# Fitting a nanobody to the helical face of a YlxR family protein

The target, a YlxR family protein from Chloroflexota, poses a problem of mixed chemistry. Its helices present leucine, isoleucine and alanine right beside acidic side chains and a lysine. A binder must cover the nonpolar surface while leaving those charges with partners or access to water.

Target sequence: MRGNHVPLRTCVACHTKGAQRDFVRITRRANSEFAAGTSREVGGRGAYLCRQMECFETAIERGSLERSLKGSGTKDSQADLLAWASTEFTSPSGV

Starting nanobody: QVQLVESGGGLVQAGGSLRLSCGASGTTSGIVIMGWYRQASGKQRELVASILKSGFTLYADSVKGRFTISRDNAKNTVYLQMNSLKPEDTAVYYCKAHQRQLNGVKAYWGQGTQVTVSS

The two are predicted to dock like this:
């Protein structure tokens, strides 16, 4: 019935639109931590970022996650998120 | 695997400046972020500043405009220039490095260096 509809999302940093699965979903945990998760996580507000470092850096620099998730995230969790992203978006030759 | 050694702490009057250094040694390939945290007596450790290999920086709101983090990638060394110091900046300052691993990221900590700002 609805199996062929692909949810669309917008990157909070660069505003590119695309299929939800092409983005990283960021949530704000109860302890005020930003964390990357899958799109299949339990309900709640999500912010979406392109799978590239520039969008993560821009979002953190401009406060885009705080605005989209309607709450602050600790700076430690932002640093951890950047560290995680740095390992995820390395090219196949980026050893 | 990774050893971090801080230096540059000390006693300084309010309004003064200090520069902290942290060198990484050992198996340093894959270090993606280096940064500084601080812990004041009786408080939780908090991030002060971090810098990515790309040069992107992240600062705590309380130090933005006064502190500058920088990095020498060839030496795997990070620096924290602390200007306009205040008594509330008094803390032990710890260096932290994030290293890419096969299954995620591993964090390493230095032993810390004391910074004391007198009024």
């Amino acid at each position: 019935m609805r199996g062929n509809h692909v949810p669309l999302r917008t990157c909070v940093a660069c505003h590119t639109k695309g299929a939800q699965r092409d983005f990283v979903r960021i949530t704000r945990r109860a302890n005020s931590e930003f964390a990357a998760g899958t799109s299949r996580e339990v309900g709640g507000r999500g912010a979406y970022l392109c799978r590239q470092m520039e969008c993560f850096e821009t979002a953190i620099e401009r406060g885009s996650l705080e605005r989209s998730l309607k709450g602050s995230g600790t700076k430690d969790s932002q640093a951890d998120l950047l560290a995680w992203a740095s390992t995820e978006f390395t090219s196949p030759s980026g050893v | 695997q990774v050893q971090l050694v801080e230096s540059g702490g000390g006693l300084v009057q309010a309004g003064g400046s200090l520069r902290l250094s942290c060198g990484a040694s050992g198996t340093t390939s894959g270090i993606v972020i280096m940064g500084w945290y601080r812990q004041a007596s009786g408080k939780q450790r908090e991030l002060v500043a971090s810098i990515l290999k790309s040069g992107f920086t992240l600062y705590a709101d309380s130090v933005k405009g006064r502190f500058t983090i920088s990095r020498d990638n060839a030496k795997n060394t990070v620096y924290l220039q602390m200007n306009s110091l205040k008594p509330e900046d008094t803390a032990v300052y710890y260096c932290k490095a994030h290293q890419r691993q096969l299954n995620g990221v591993k964090a390493y900590w230095g032993q810390g260096t004391q910074v004391t700002v007198s009024s």

None of these binders has been made or assayed, so all structures and binding effects are predictions. Residues are numbered sequentially along each chain, not by an antibody scheme. Each round mutates the baseline, the best design so far.

## Round 1: V32L and L58F

Introduced together, V32L and L58F give a severely compromised predicted affinity. In the baseline, V32 in CDR1 touches target S86, and L58 in CDR2 lies against target Q78 and A79. The variant has no reliable pose. Added bulk may be responsible, but neither mutation can be singled out, and both are dropped.

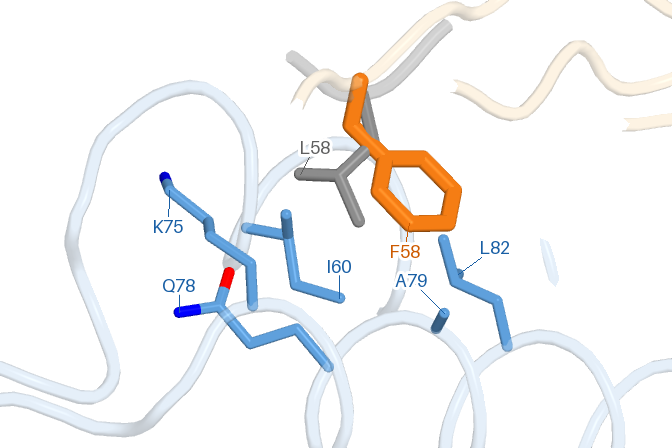
L58F near target K75, Q78 and A79, with the old side chain gray, the new one orange and target residues blue. In every panel, a dashed line is a polar contact in that particular model; the text goes by what most predictions agree on, which may be fewer bonds.

## Round 2: L52K and G104L

The L52K/G104L variant is predicted to perform far worse than the baseline. L52 in CDR2 rests on target E57 and L82, while G104 in CDR3 grazes target T87. Lysine puts charge beside a nonpolar patch, and leucine restricts a flexible backbone. Either could explain why no dependable pose emerges, and neither is kept.

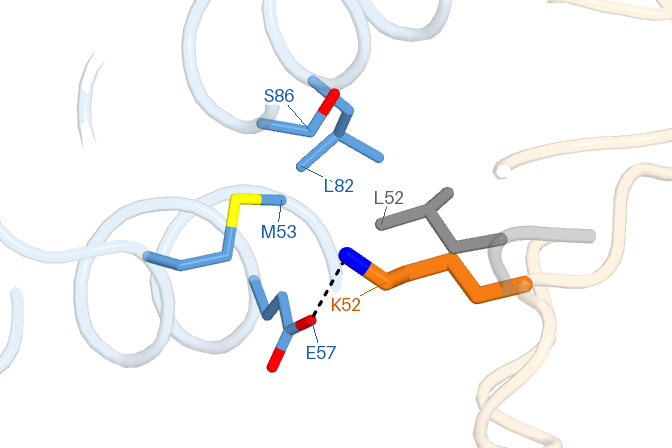
L52K with target M53, E57, L82 and S86.

## Round 3: L52F

The computed binding call for L52F is a large loss. Phenylalanine keeps this CDR2 position hydrophobic, yet leucine's contacts with target E57 and L82 give way to an uncertain pose. Shape probably matters here as well as polarity, so leucine stays.

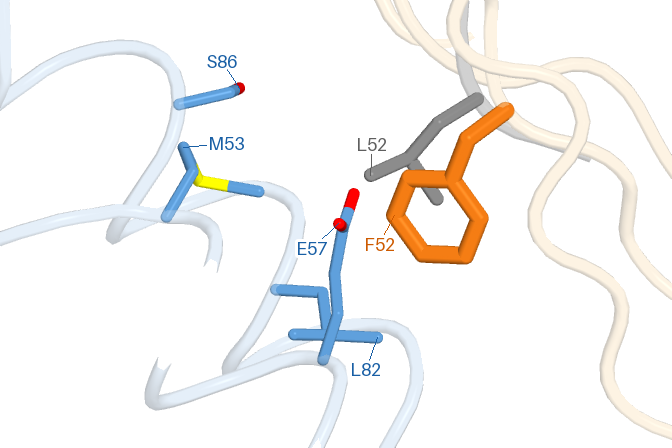
L52F with target M53, E57, L82 and S86.

## Round 4: S54A and F56W

The binder bearing S54A and F56W is expected to stick far less well than the baseline. In CDR2, S54 hydrogen-bonds to target E57, and F56 covers target E57, I60, E61 and L82. The pair removes a hydroxyl and enlarges a ring, leaving no trustworthy pose to separate their effects. Both are discarded.

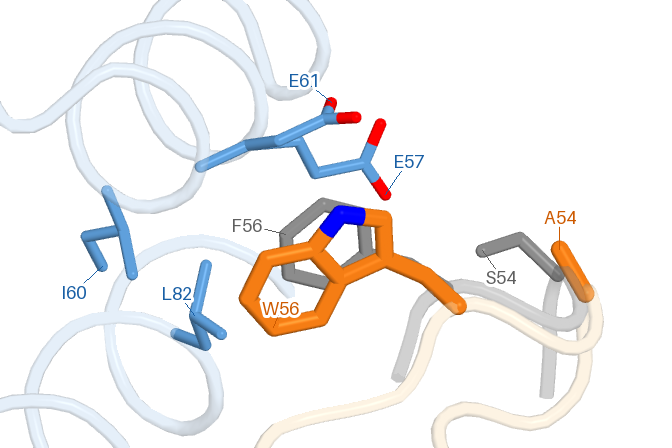
S54A and F56W with target E57, I60, E61 and L82.

## Round 5: S50G and L58G

For the S50G/L58G variant, predicted affinity declines steeply. S50 only brushes target A79, whereas L58 covers target Q78 and A79. Two glycines remove side-chain surface and may loosen CDR2, though the model cannot place the variant with confidence. The baseline stands.

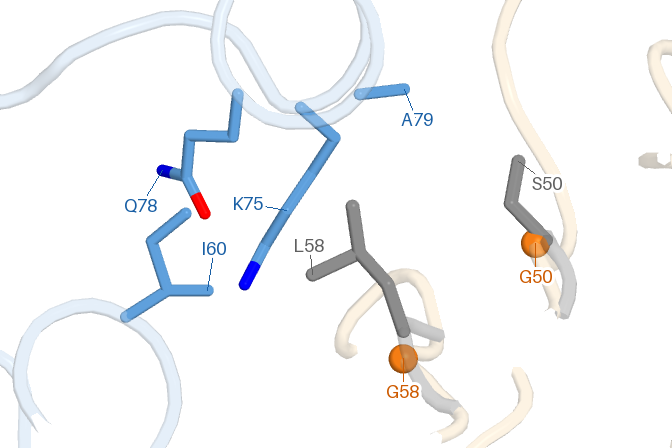
S50G and L58G, laid onto the earlier design's pose, with target I60, K75, Q78 and A79.

## Round 6: I33M

Introduced into CDR1, I33M gives a greatly improved predicted affinity. Isoleucine contacts target L82 and A83; methionine keeps both and extends to target A79. The binder's neighboring V32 also picks up target T87. A longer, unbranched side chain probably follows this nonpolar helix surface more closely. I33M enters the baseline.

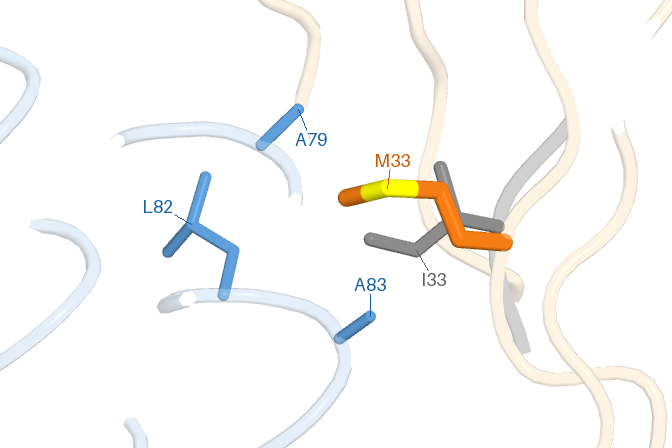
I33M with target A79, L82 and A83.

## Round 7: V32I

Against the target, V32I performs worse than the baseline in the prediction. Valine in CDR1 now touches target A83, S86 and T87, but isoleucine retains only A83. The binder's K96 also loses its salt bridge to target D76. The extra carbon appears to disturb the fit, and valine is retained.

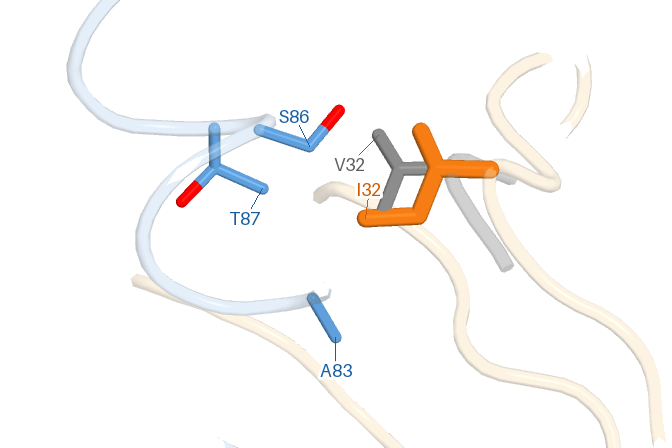
V32I with target A83, S86 and T87.

## Round 8: S54N

The predicted binding call for S54N is essentially no change. Asparagine hydrogen-bonds to target E57 just as serine does, suggesting that either small donor suits this CDR2 position. With no advantage, the mutation is not adopted.

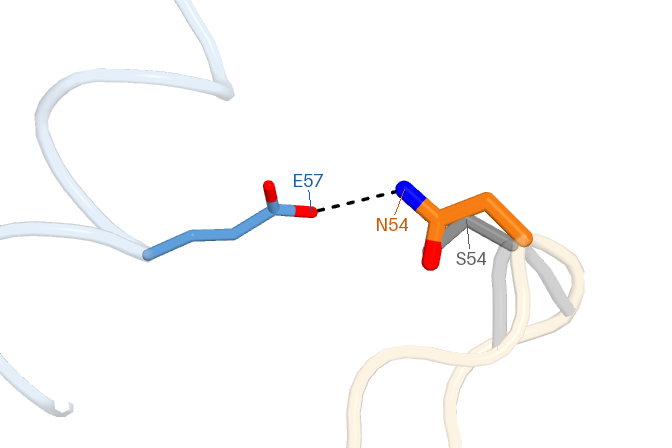
S54N with target E57.

## Round 9: F56N

The binder bearing F56N is predicted to hold the target far more weakly than the baseline. A small polar amide presumably cannot replace this CDR2 ring across target I60, L82 and the glutamates E57 and E61. No convincing pose remains, and phenylalanine stays.

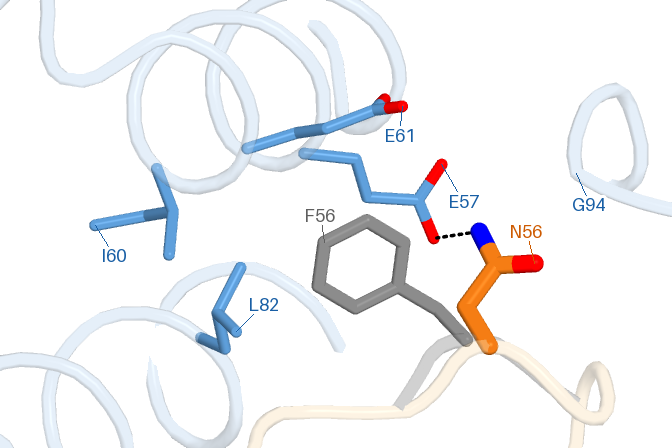
F56N with target E57, I60, E61 and L82.

## Round 10: S29F and V105P

For the S29F/V105P variant, modelled affinity improves. Position 29 in CDR1 makes no lasting target contact before or after. In CDR3, V105 touches target T87, while proline spans target A83, W84 and T87. The binder's R100 gains a hydrogen bond to the target T87 backbone, although V32 leaves target A83.

Proline may both add nonpolar contact and stiffen the loop, but its contribution is not isolated. Both mutations join the baseline.

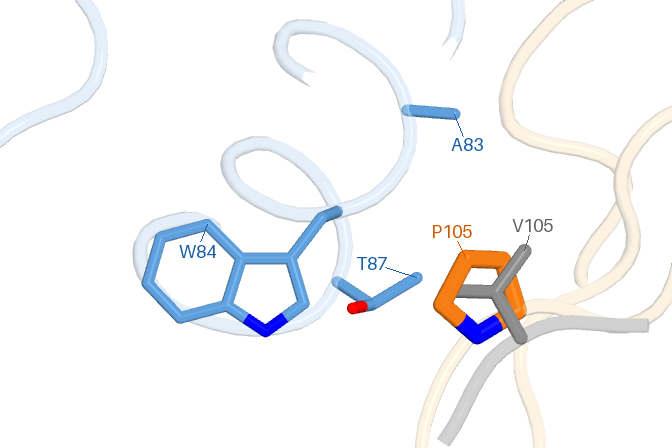
V105P with target A83, W84 and T87.

## Round 11: S50E

Introduced into CDR2, S50E sharply compromises predicted affinity. Glutamate presses against target A79, which serine scarcely reaches. The binder's L47 gains a backbone hydrogen bond to target D76, but framework Y37 loses that aspartate and V32 loses target T87. A larger, negative group probably fits poorly beside alanine on an acidic helix. The mutation is dropped.

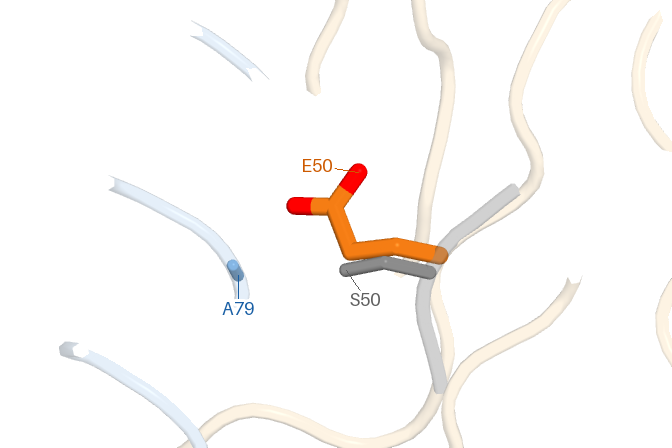
S50E with target A79.

## Round 12: S50W and L58N

The S50W/L58N variant is computed to perform far worse than the baseline. Tryptophan reaches target A79 and L82, but asparagine gives up leucine's packing on target K75, Q78 and A79. The binder's L52, F56 and V32 also lose contacts, and its K64 comes near the like-charged target K75. Crowding, lost nonpolar surface or both may be responsible, and neither CDR2 mutation is kept.

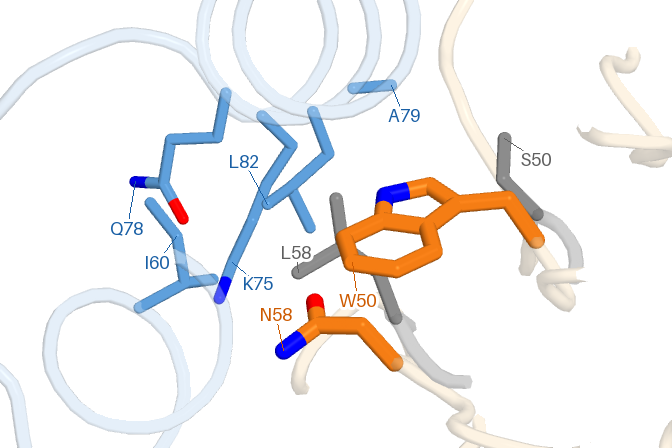
S50W and L58N with target I60, K75, Q78, A79 and L82.

## Round 13: V32A

The modelled binding call for V32A is a loss. Alanine only skims target S86 and T87, where valine sits snugly, and the binder's Y37, H98 and R100 also shed contacts. Since isoleucine fares worse too, this CDR1 position seems sized for valine, which stays.

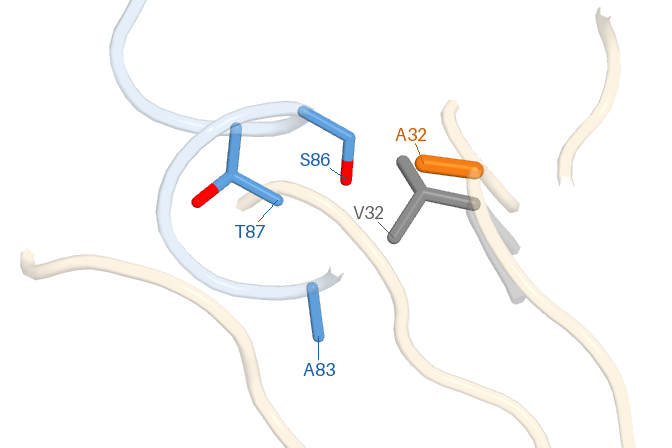
V32A with target A83, S86 and T87.

## Round 14: F29V

The binder bearing F29V is expected to stick about as well as the baseline. Neither CDR1 side chain makes steady contact with the target. The ring therefore seems unnecessary, which hints at, without proving, a leading role for V105P in round 10. F29 remains.

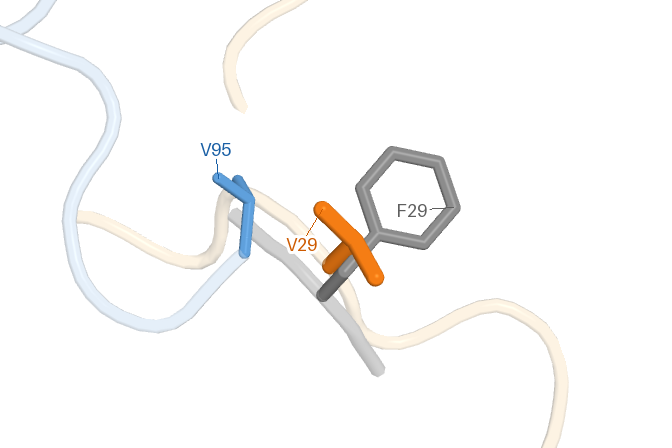
F29V with target V95.

## Round 15: Y59I and R100P

For the Y59I/R100P variant, predicted affinity declines. Position 59 in CDR2 only grazes target K75 either way. In CDR3, proline still touches target T87 but loses arginine's backbone hydrogen bond there and its contact with target P92. The binder's D61 salt bridge to target K75 and H98 hydrogen bond to target D80 also disappear. Proline may distort the loop, though Y59I could contribute. Both are set aside.

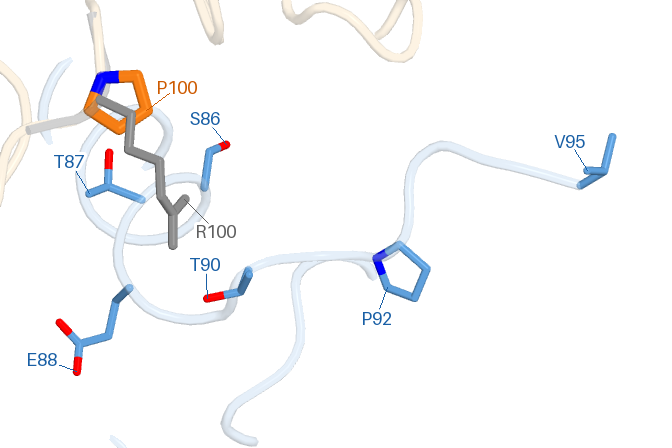
R100P with target S86, T87, T90 and P92.

## Round 16: H98K and R100N

Introduced into CDR3, H98K and R100N compromise predicted affinity. Lysine turns histidine's hydrogen bond with target D80 into a salt bridge but leaves target A83. Asparagine keeps only the packing on target T87. The binder's M33 and P105 also lose nonpolar contacts, so the new charge pair may not repay the lost packing. The pair is not carried forward.

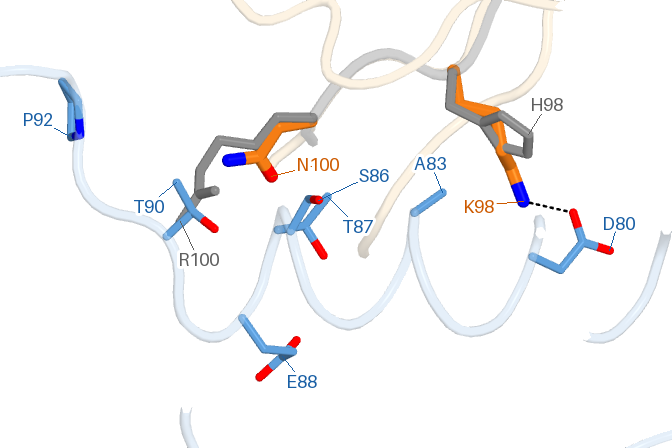
H98K and R100N with target D80, A83, T87 and P92.

## Round 17: S50A

Against the target, S50A is predicted to perform on par with the baseline. Serine's faint contact with target A79 disappears, as do the binder's M33 contact with target L82 and H98 hydrogen bond to target D80. Smallness seems to matter more than the hydroxyl at this CDR2 position. The baseline is unchanged.

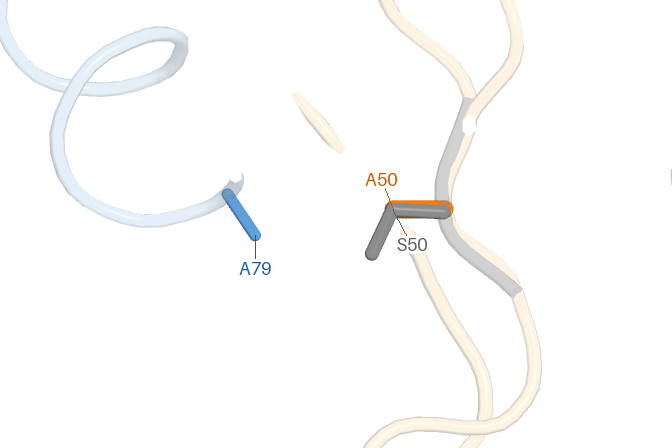
S50A with target A79.

## Round 18: K96N and R100V

The computed binding call for K96N with R100V is roughly no change. In CDR3, asparagine abandons lysine's salt bridges to target D76 and D80. Valine loses arginine's hydrogen bond but lies against target T87, T90 and P92. The binder's V32 shifts from target T87 to T90, and L47 replaces Y37 at target D76.

New contacts may offset the losses, or the exposed salt bridges may be worth little. Neither mutation is adopted.

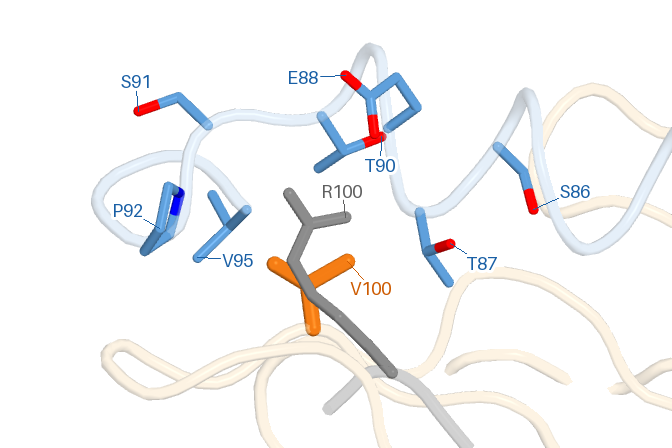
R100V with target T87, T90 and P92.

## Round 19: L52M

The binder bearing L52M is predicted to stick less well than the baseline. Methionine keeps this CDR2 position's contacts with target E57 and L82 and adds target M53, while the binder's R100 loses its hydrogen bond to target T87. That bond also vanishes in round 18 without net cost, so the contacts do not fully explain the result. Leucine stays.

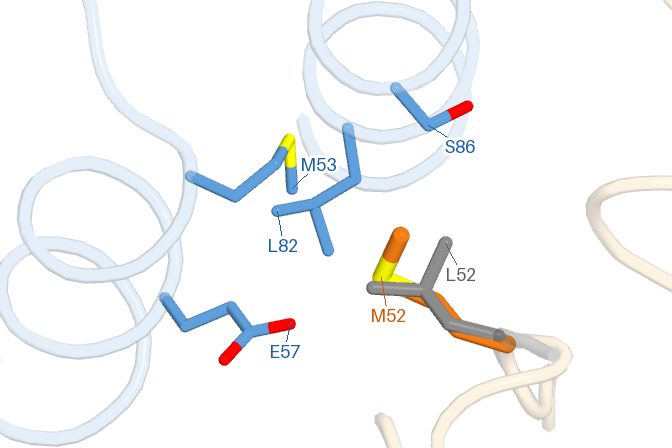
L52M with target M53, E57, L82 and S86.

## What this target wants from a binder

The best design is the round 10 baseline, carrying S29F, I33M and V105P. Its interface is modelled with confidence, and its predicted binding is far better than that of the starting nanobody.

Final sequence: QVQLVESGGGLVQAGGSLRLSCGASGTTFGIVMMGWYRQASGKQRELVASILKSGFTLYADSVKGRFTISRDNAKNTVYLQMNSLKPEDTAVYYCKAHQRQLNGPKAYWGQGTQVTVSS

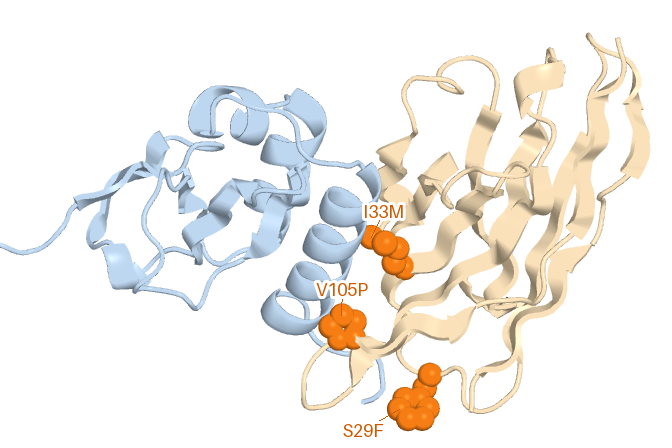
The whole final complex, with the target pale blue, the binder pale orange and side chains that differ from the start as orange spheres.

The predictions favor closely fitted nonpolar side chains. The clearest gain comes from methionine at binder position 33, across target A79, L82 and A83. Around it, they favor valine at 32, leucine at 52 and phenylalanine at 56. Leucine at 58 and proline at 105 also belong to the favored interface, although they are only ever changed alongside other mutations.

Polar contacts look more negotiable. Binder position 54 accepts serine or asparagine facing target E57. The binder's Y37, K96 and H98 meet target D76 and D80, and its D61 pairs with target K75, but several of these links can be lost without a net predicted cost.

The predictions argue against glutamate, and probably other large residues, at binder position 50, where serine or alanine serves. They also discourage resizing V32, replacing L52 even with another hydrophobic residue, and trading F56 for a small polar group. A new contact appears to help only when the packing around it survives.